Q: The target is peptide-N4-(N-acetyl-beta-glucosaminyl)asparagine amidase A from Botryosphaeriales.

Target sequence: MGNGEIVNGHGPLTLQKALDIARDNESGVDPSVYAFLQRELQSVWSKLLAQPDDYVFTRDEFGLFNYFRQQYDGNEVATKAVQRFWNHYRNADPASRG

Starting antibody Fv, numbered sequentially along each chain: VH: EVQLQESGPGLVKPGGSLSLSCAASGFTFSEFDMSWVRQTPERGLEWVAYIGKSESTSYAPSTVKGRFTVSRDNAKNTLYLQMNSLTSEDTAVYYCAARNWAPEELSEYWGQGTLVTVSS VL: DIQMTQSPASLSASVGDRVTITCRASENIKYNLAWYQQKPGKSPKLLVYNAVFLQEGVPSRFSGSGSGTDFSLTISSLQPEDFATYYCQHDWFFRWTFGSGTKLEIK

Predicted starting complex, target first:
């Protein structure tokens, strides 16, 4: 699956560019940008499943996952990965501990 | 030639068990996500179960409620569905379907279906 | 649970007509909708994925539109081979829900 795909009017599309475009177009994202994000999600999911008890999302990967969070409601691997992301965030940044 | 071929014994009494298989050829099976879908004239198409290329699974909770188990054997290019505690409501044509996302395209293949009859 | 409400349940139309079939999701599913065609005795055939993209090999008279909760499949000029049942499908790749189908009959 390709990172950096060219999409009309956007140049090479990266995960961060695509998320920025999606966030800026709350009333309706370009369907080609959405398709790119969905393919990137499948890639992140594959990384998680290669290490289902240990993989920690990067912040960009968490942002991507969170954009599609509804799809994973009730999925235990996804639930644990979200918990693991927040645990690492809290432990890595003492100011965010509550 | 891409081919998905469902098999299984096809007839079982209520309360019984049945294992379906789906043999794949003509594509790299280990790279595809797989699903089981069933169909009756009254209910139409009904998704049953999914198993990803990474072997994560999900099930249609209202229809299979702990009775069905999907699995795959990548060495044999075969998808399986174990069905337990069957009732007449499980009578349907069962399809296997294979899906792979590639850049700018979706590959999707379906078997021709196999009839499962649950009857006294 | 995402529910898909598909309408009409059946439709009769003439060759050359423009036909529109609709599908409504119970929640916002963005573009995660597909359309399938099924002819008697055959397995389903994917027509449209991600609501708007036509699958390879599907005639250009088919088009999909919509996002969020309201979706449509349009056949711009109906052909005799389009006699079939059409299903919408909510597609979160590991979790699918089909609509109840629309039977299209050619007058």
């Amino acid at each position: 699956m390709g990172n950096g795909e060219i999409v009309n009017g956007h140049g090479p599309l990266t995960l961060q560019k695509a998320l920025d475009i999606a966030r800026d177009n709350e009333s309706g994202v370009d369907p080609s940008v959405y398709a790119f994000l969905q393919r990137e999600l499948q890639s992140v999911w594959s990384k998680l499943l290669a290490q289902p008890d240990d993989y920690v999302f990067t912040r960009d990967e968490f942002g991507l996952f969170n954009y599609f969070r509804q799809q994973y409601d009730g999925n235990e691997v996804a639930t644990k990965a979200v918990q693991r992301f927040w645990n690492h965030y809290r432990n890595a940044d003492p100011a965010s501990r509550g | 030639e891409v081919q998905l071929q469902e098999s299984g014994p096809g007839l079982v009494k209520p309360g019984g068990s049945l294992s379906l298989s789906c043999a794949a050829s003509g594509f790299t099976f280990s790279e595809f996500d797989m699903s089981w879908v069933r169909q009756t004239p009254e209910r139409g198409l009904e998704w049953v179960a999914y198993i990803g290329k990474s072997e994560s699974t999900s099930y249609a909770p209202s229809t299979v409620k702990g009775r069905f188990t999907v699995s795959r054997d990548n060495a044999k290019n075969t998808l399986y569905l174990q069905m337990n505690s069957l009732t007449s409501e499980d009578t349907a044509v069962y399809y296997c379907a294979a899906r792979n996302w590639a850049p700018e395209e979706l590959s999707e293949y379906w078997g021709q279906g196999t009839l499962v009859t649950v009857s006294s | 649970d995402i529910q898909m409400t598909q309408s009409p349940a059946s439709l009769s139309a003439s060759v050359g007509d423009r036909v529109t079939i609709t599908c409504r999701a119970s929640e916002n599913i963005k573009y995660n909708l597909a359309w399938y065609q099924q002819k008697p005795g055959k397995s389903p055939k994917l027509l449209v994925y991600n609501a708007v993209f036509l699958q390879e090999g599907v005639p250009s008279r088919f088009s999909g539109s919509g996002s969020g909760t309201d979706f449509s499949l349009t056949i711009s000029s109906l052909q005799p081979e389009d006699f079939a049942t059409y299903y919408c499908q909510h597609d979160w790749f590991f979790r699918w829900t089909f609509g109840s189908g629309t039977k299209l009959e050619i007058k």

A: All structures and binding effects here are computed estimates that only experiments could confirm.

Q: The first mutant changes light V to D at position 52, F to K at 94 and R to S at 95. V52 rests on target P31, F94 on target Y72, and R95 grazes target Q70, Q71 and D73. How does it fare?

A: It scores far below the starting design, with no reliable pose. Putting charges in place of two hydrophobic contacts is a plausible cause, though the mutations cannot be separated.

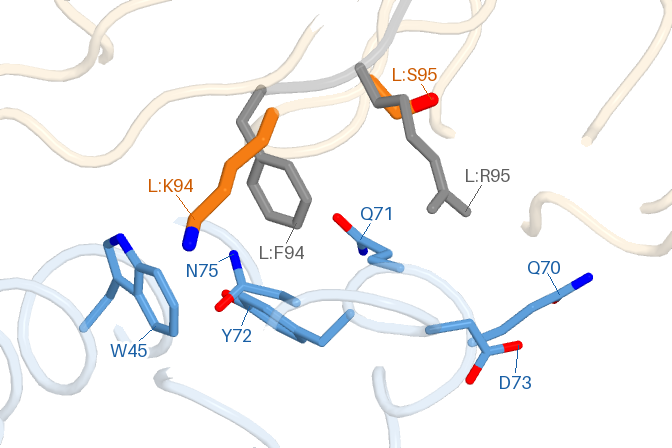
Light F94K and R95S overlaid on the earlier pose near target W45 and Y72, with old side chains gray, new ones orange and target residues blue. Only one of the repeated predictions is pictured each time, with dashes for its possible hydrogen bonds; the description keeps to bonds found in a majority of the models.

Q: What about heavy E to R at position 104, with light N to M at 32 and R to N at 95? Heavy E104 has no steady contact and light R95 only faint ones, while light N32 hydrogen-bonds to target Y34 and Q38.

A: This ranks far worse, and its placement is uncertain. Methionine cannot reproduce the amide's hydrogen bonds, which may contribute.

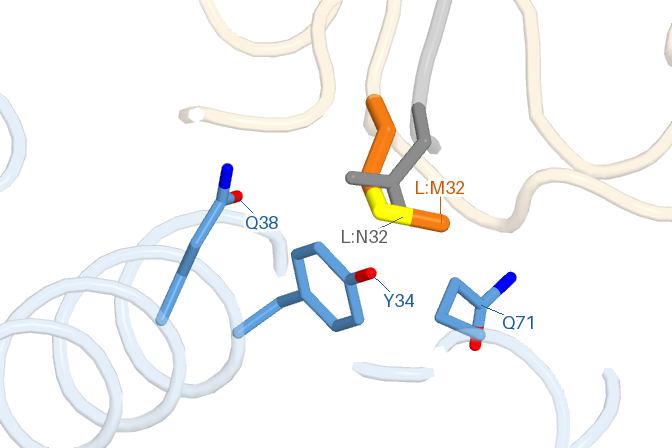
Light N32M beside target Y34, Q38 and Q71.

Q: Next are light Y to W at position 31, F to Y at 94 and R to D at 95. Y31 hydrogen-bonds to the target's V29 backbone and lies against V29, P31 and Y34. Do the replacements suit?

A: The mutant comes out far behind in the prediction, without a dependable structure. Tryptophan remains aromatic but lacks the hydroxyl that probably makes that bond. The charge reversal at 95 could also matter.

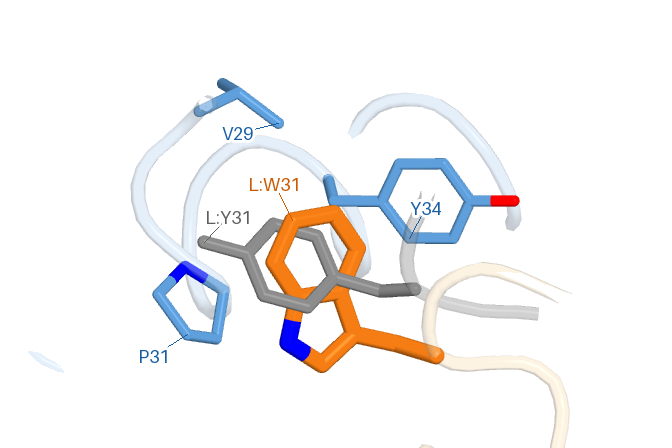
Light Y31W beside target V29, P31 and Y34.

Q: Suppose the light chain takes N to Y at position 32, F to L at 53 and F to W at 94. N32 bonds to target Y34 and Q38, F53 covers target P31, S32 and A35, and F94 meets target Y72.

A: That is predicted to weaken binding greatly, and no clear pose emerges. Larger rings at 32 and 94 may crowd the interface. The starting sequence remains the working design.

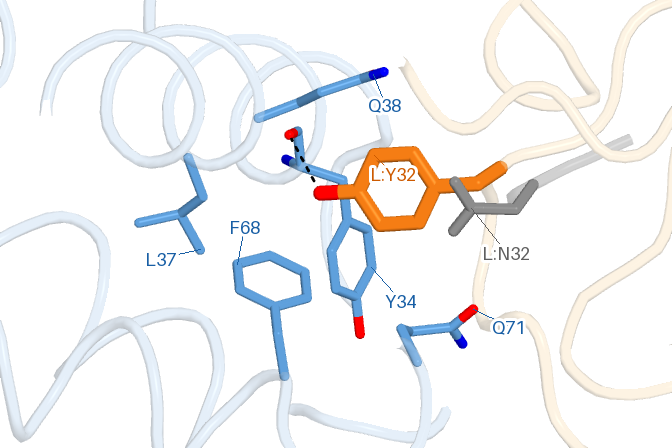
Light N32Y among target Y34, Q38, F68 and Q71.

Q: And heavy S to G at position 56, with light W to I at 92 and F to I at 93? Heavy S56 touches target L49, light W92 lies on target Q70 and Q71, and light F93 on target W45.

A: It scores above the start and becomes the working design. Light I93 nestles against target L41, Q42 and W45, while light I92 only brushes target Q71 and Y72. Heavy S54 and G56 have little hold on target L49, but heavy D33 gains a hydrogen bond to target Q42. Compact hydrophobic side chains may fit this helix face better than the rings, though no mutation is isolated.

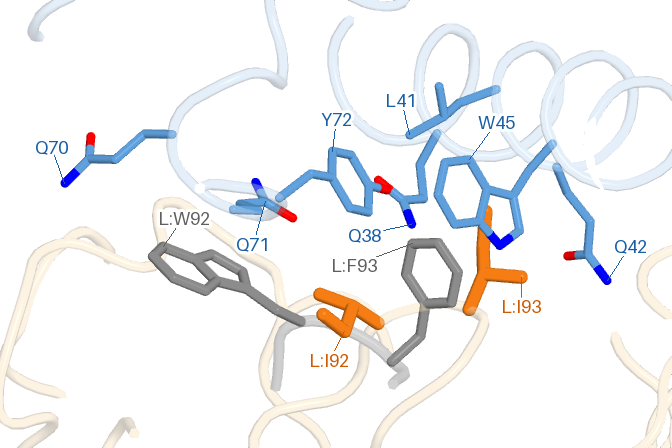
Light F93I and W92I near target L41, Q42, W45 and Q71.

Q: Now take heavy D to L at position 33, with light N to Y at 50 and V to I at 52. Heavy D33 holds target Q42, light N50 skims target Y34, A35 and Q38, and light V52 sits on target P31.

A: The combination is predicted to destabilize the complex severely, leaving its geometry unresolved. Leucine cannot keep the hydrogen bond, and tyrosine may be too bulky beside the helix.

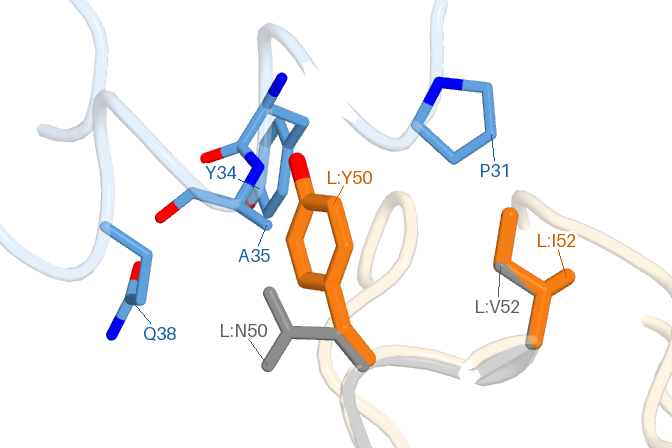
Light N50Y and V52I overlaid on the earlier pose near target P31, A35 and Q38.

Q: How about light F to D at position 53, I to N at 93 and F to L at 94? F53 contacts target P31 and S32, I93 target L41, Q42 and W45, and F94 now target W45 and Y72.

A: It ranks far worse than the working design, with no trustworthy pose. Polar replacements at 53 and 93 probably sacrifice hydrophobic packing on two separate patches.

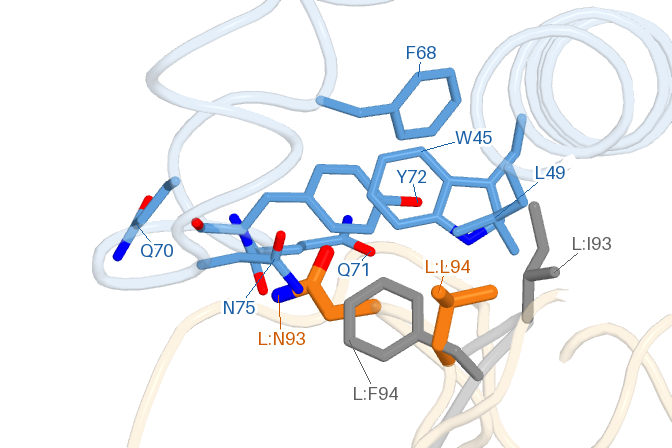
Light I93N and F94L overlaid on the earlier pose near target W45 and Y72.

Q: Another mutant has heavy S to M at position 54, with light I to L at 92 and F to V at 94. Heavy S54 hydrogen-bonds to target S46, light I92 is loosely placed, and light F94 meets target W45 and Y72.

A: This one scores far below the working design and cannot be placed reliably. Losing both a hydroxyl and an aromatic ring could explain it.

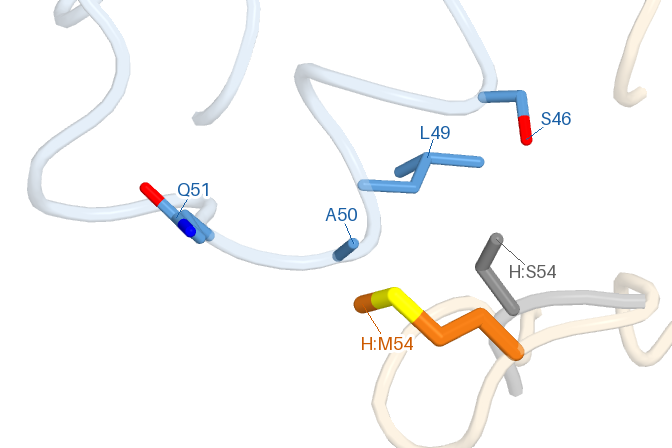
Heavy S54M overlaid on the earlier pose near target S46, L49 and A50.

Q: What happens with heavy K to Q at position 53, plus light K to V at 30 and Y to V at 31? Heavy K53 grazes target S46. Both light residues lean on target Y34, and Y31 also reaches target P31 and the V29 backbone.

A: It comes out far behind in the prediction, with no settled pose. Valine at 31 offers neither ring nor hydroxyl, making it a likely suspect.

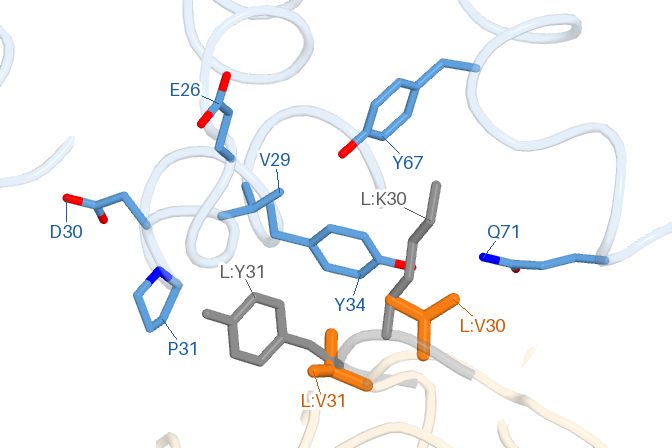
Light Y31V and K30V near target V29, P31 and Y34.

Q: Consider heavy S to T at position 54 and G to A at 56, with light N to R at 50. Heavy S54 bonds to target S46, heavy G56 skims target L49, and light N50 sits loosely by target Y34, A35 and Q38.

A: Together they are predicted to weaken binding sharply. The pose is uncertain and the old contacts explain little, although arginine could crowd the helix or repel nearby target R39.

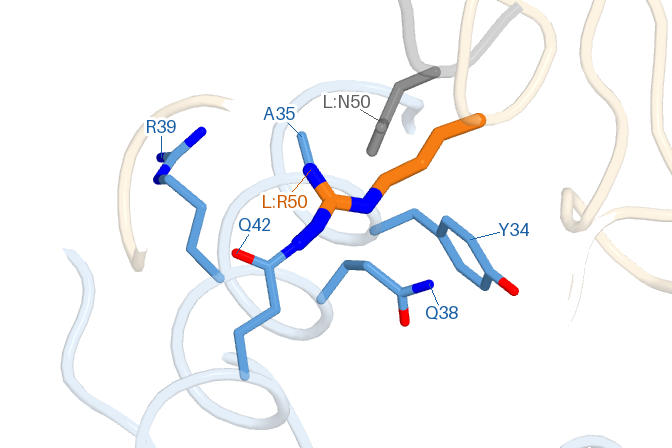
Light N50R beside target A35, Q38 and R39.

Q: What of light I to S at position 92 and F to Y at 94? I92 brushes target Q71 and Y72, and F94 lies against target W45 and Y72.

A: The pair ranks far worse, without a credible pose. Both add hydroxyls near an aromatic patch, where burying them without partners could be costly.

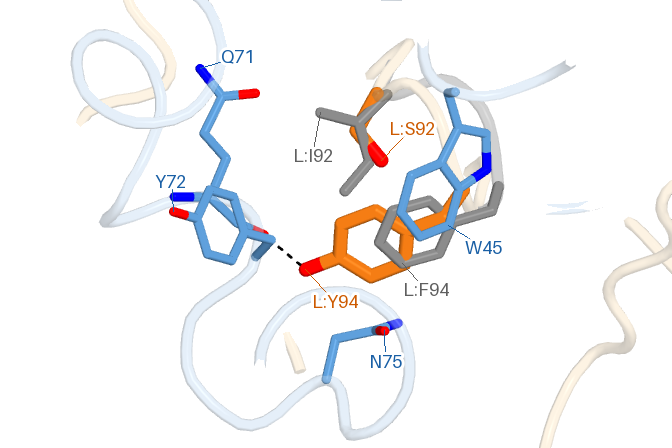
Light F94Y and I92S near target W45, Q71 and Y72.

Q: Then comes heavy D to N at position 33 with light I to P at 93. Both old residues contact target Q42, and light I93 also meets target L41 and W45.

A: The complex is predicted to be greatly destabilized, and its arrangement is unclear. Asparagine can still hydrogen-bond, so suspicion falls more on proline, which may distort the loop.

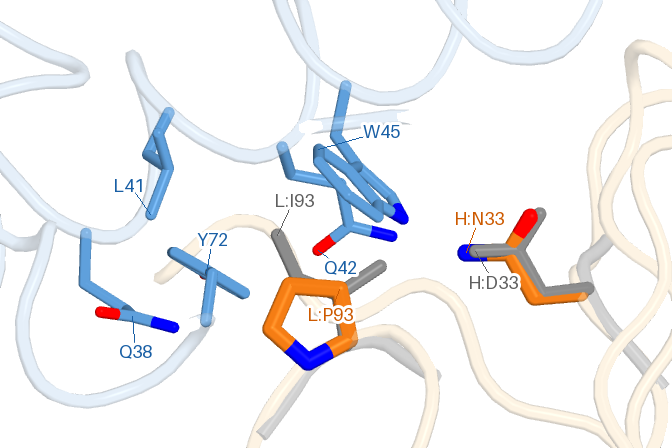
Light I93P and heavy D33N overlaid on the earlier pose near target L41, Q42 and W45.

Q: How do heavy E to G at position 55 and light D to E at 91 compare? Neither old residue touches the target steadily.

A: This mutant comes out ahead in the prediction and becomes the working design. Heavy G55 still makes no steady contact, while light E91 just reaches target Q38 and Q42. Light N32 gains a hydrogen bond to target Q38, light I92 settles on target Q71, and light I93 on target Y72. Heavy D33 and light I93 lose their hold on target Q42. The longer acid may help reseat the loops, but the glycine could contribute too.

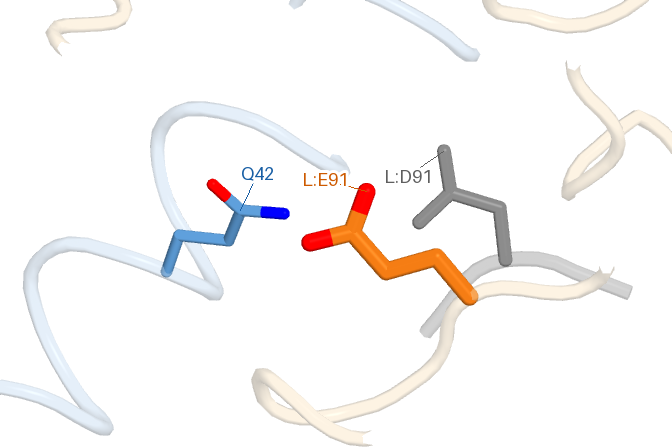
Light D91E beside target Q42.

Q: Next, heavy G to S at position 56, with light K to Q at 30 and N to D at 32. Heavy G56 grazes target L49 and A50. Light K30 forms a salt bridge with target E26 and leans on target Y34, and light N32 bonds to target Y34, Q38 and Q71.

A: It scores below the working design, and the pose shifts. Light Q30 and D32 both bond to target Y34 and Q71, and heavy S56 meets target L49. However, the salt bridge and the bond from light 32 to target Q38 disappear, and heavy W101 leaves target Q38 and Q42. Those losses may outweigh the gains, perhaps because aspartate cannot donate hydrogen bonds as asparagine does.

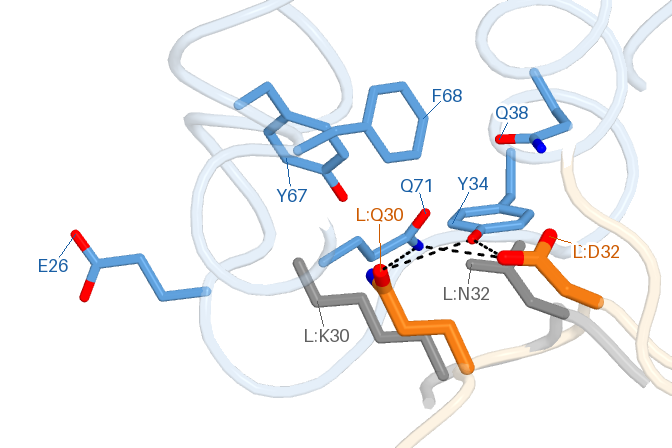
Light N32D and K30Q near target E26, Y34, Q38 and Q71.

Q: And light Y to S at position 31 with N to I at 32? Y31 holds target V29, P31 and Y34, and N32 bonds to target Y34, Q38 and Q71.

A: That ranks far worse, with no convincing pose. Serine is probably too short to replace tyrosine, and isoleucine's side chain cannot hydrogen-bond.

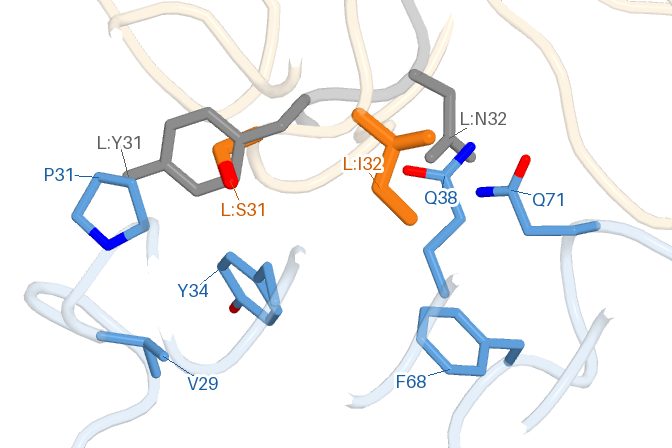
Light N32I and Y31S near target V29, P31, Y34 and Q38.

Q: What about heavy T to V at position 57 and A to L at 102, with light K to G at 30? Heavy T57 grazes target L49 and heavy A102 target R39. Light K30 pairs with target E26 and rests on target Y34.

A: The mutant is predicted to strengthen binding and is carried forward. Heavy V57 and L102 remain peripheral, and light G30 only brushes target Y34 and Q71. The light I29 backbone now hydrogen-bonds to both those residues, and light I2 meets target Q71. Glycine may let the loop approach more closely, offsetting the lost salt bridge, though the heavy mutations may share the credit.

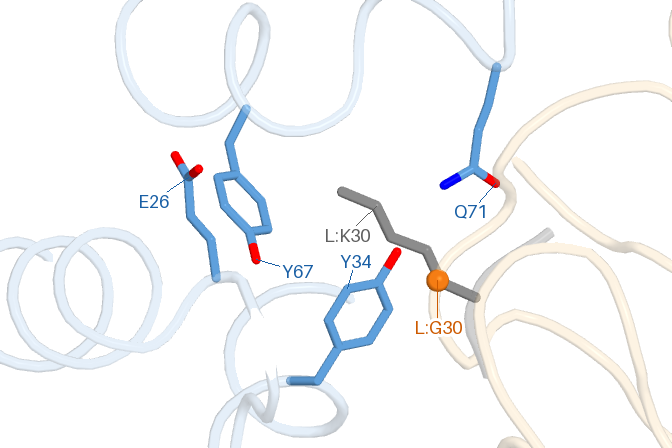
Light K30G near target E26, Y34 and Q71.

Q: Which design is best overall?

A: That last one, which scores far above the start, with a moderately confident predicted interface. It carries heavy G55, G56, V57 and L102, and light G30, E91, I92 and I93.

Final sequence: VH: EVQLQESGPGLVKPGGSLSLSCAASGFTFSEFDMSWVRQTPERGLEWVAYIGKSGGVSYAPSTVKGRFTVSRDNAKNTLYLQMNSLTSEDTAVYYCAARNWLPEELSEYWGQGTLVTVSS VL: DIQMTQSPASLSASVGDRVTITCRASENIGYNLAWYQQKPGKSPKLLVYNAVFLQEGVPSRFSGSGSGTDFSLTISSLQPEDFATYYCQHEIIFRWTFGSGTKLEIK

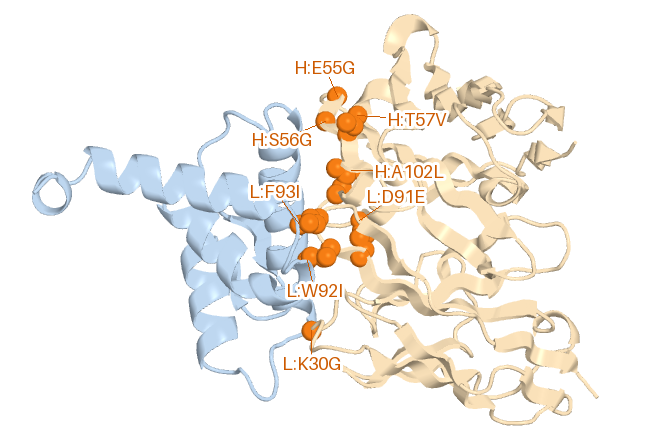
The final complex, with the target pale blue, the binder pale orange and side chains differing from the start as orange spheres.

Q: What does this target want from a binder?

A: The predictions favor an interface carried mainly by the light chain. Light Y31 supplies a ring for target P31 and Y34 and a hydrogen bond to the target's V29 backbone, with light V52 and F53 also covering P31. Target Y34, Q38, Q42 and Q71 take hydrogen-bonding partners, chiefly light N32, helped by light N50, H90, E91 and the I29 backbone, with a small residue at light 30.

The target patch around L41, W45, F68 and Y72 suits compact hydrophobic isoleucines at light 92 and 93, beside phenylalanine at 94. Heavy W101 adds a broad ring over target Q38, R39 and Q42, and heavy Y50 covers target L49.

The predictions disfavor replacing light Y31, N32 or F94, adding bulk at light 50, and putting polar residues or proline on the hydrophobic patches. Because every mutant combines mutations, these preferences remain inferences.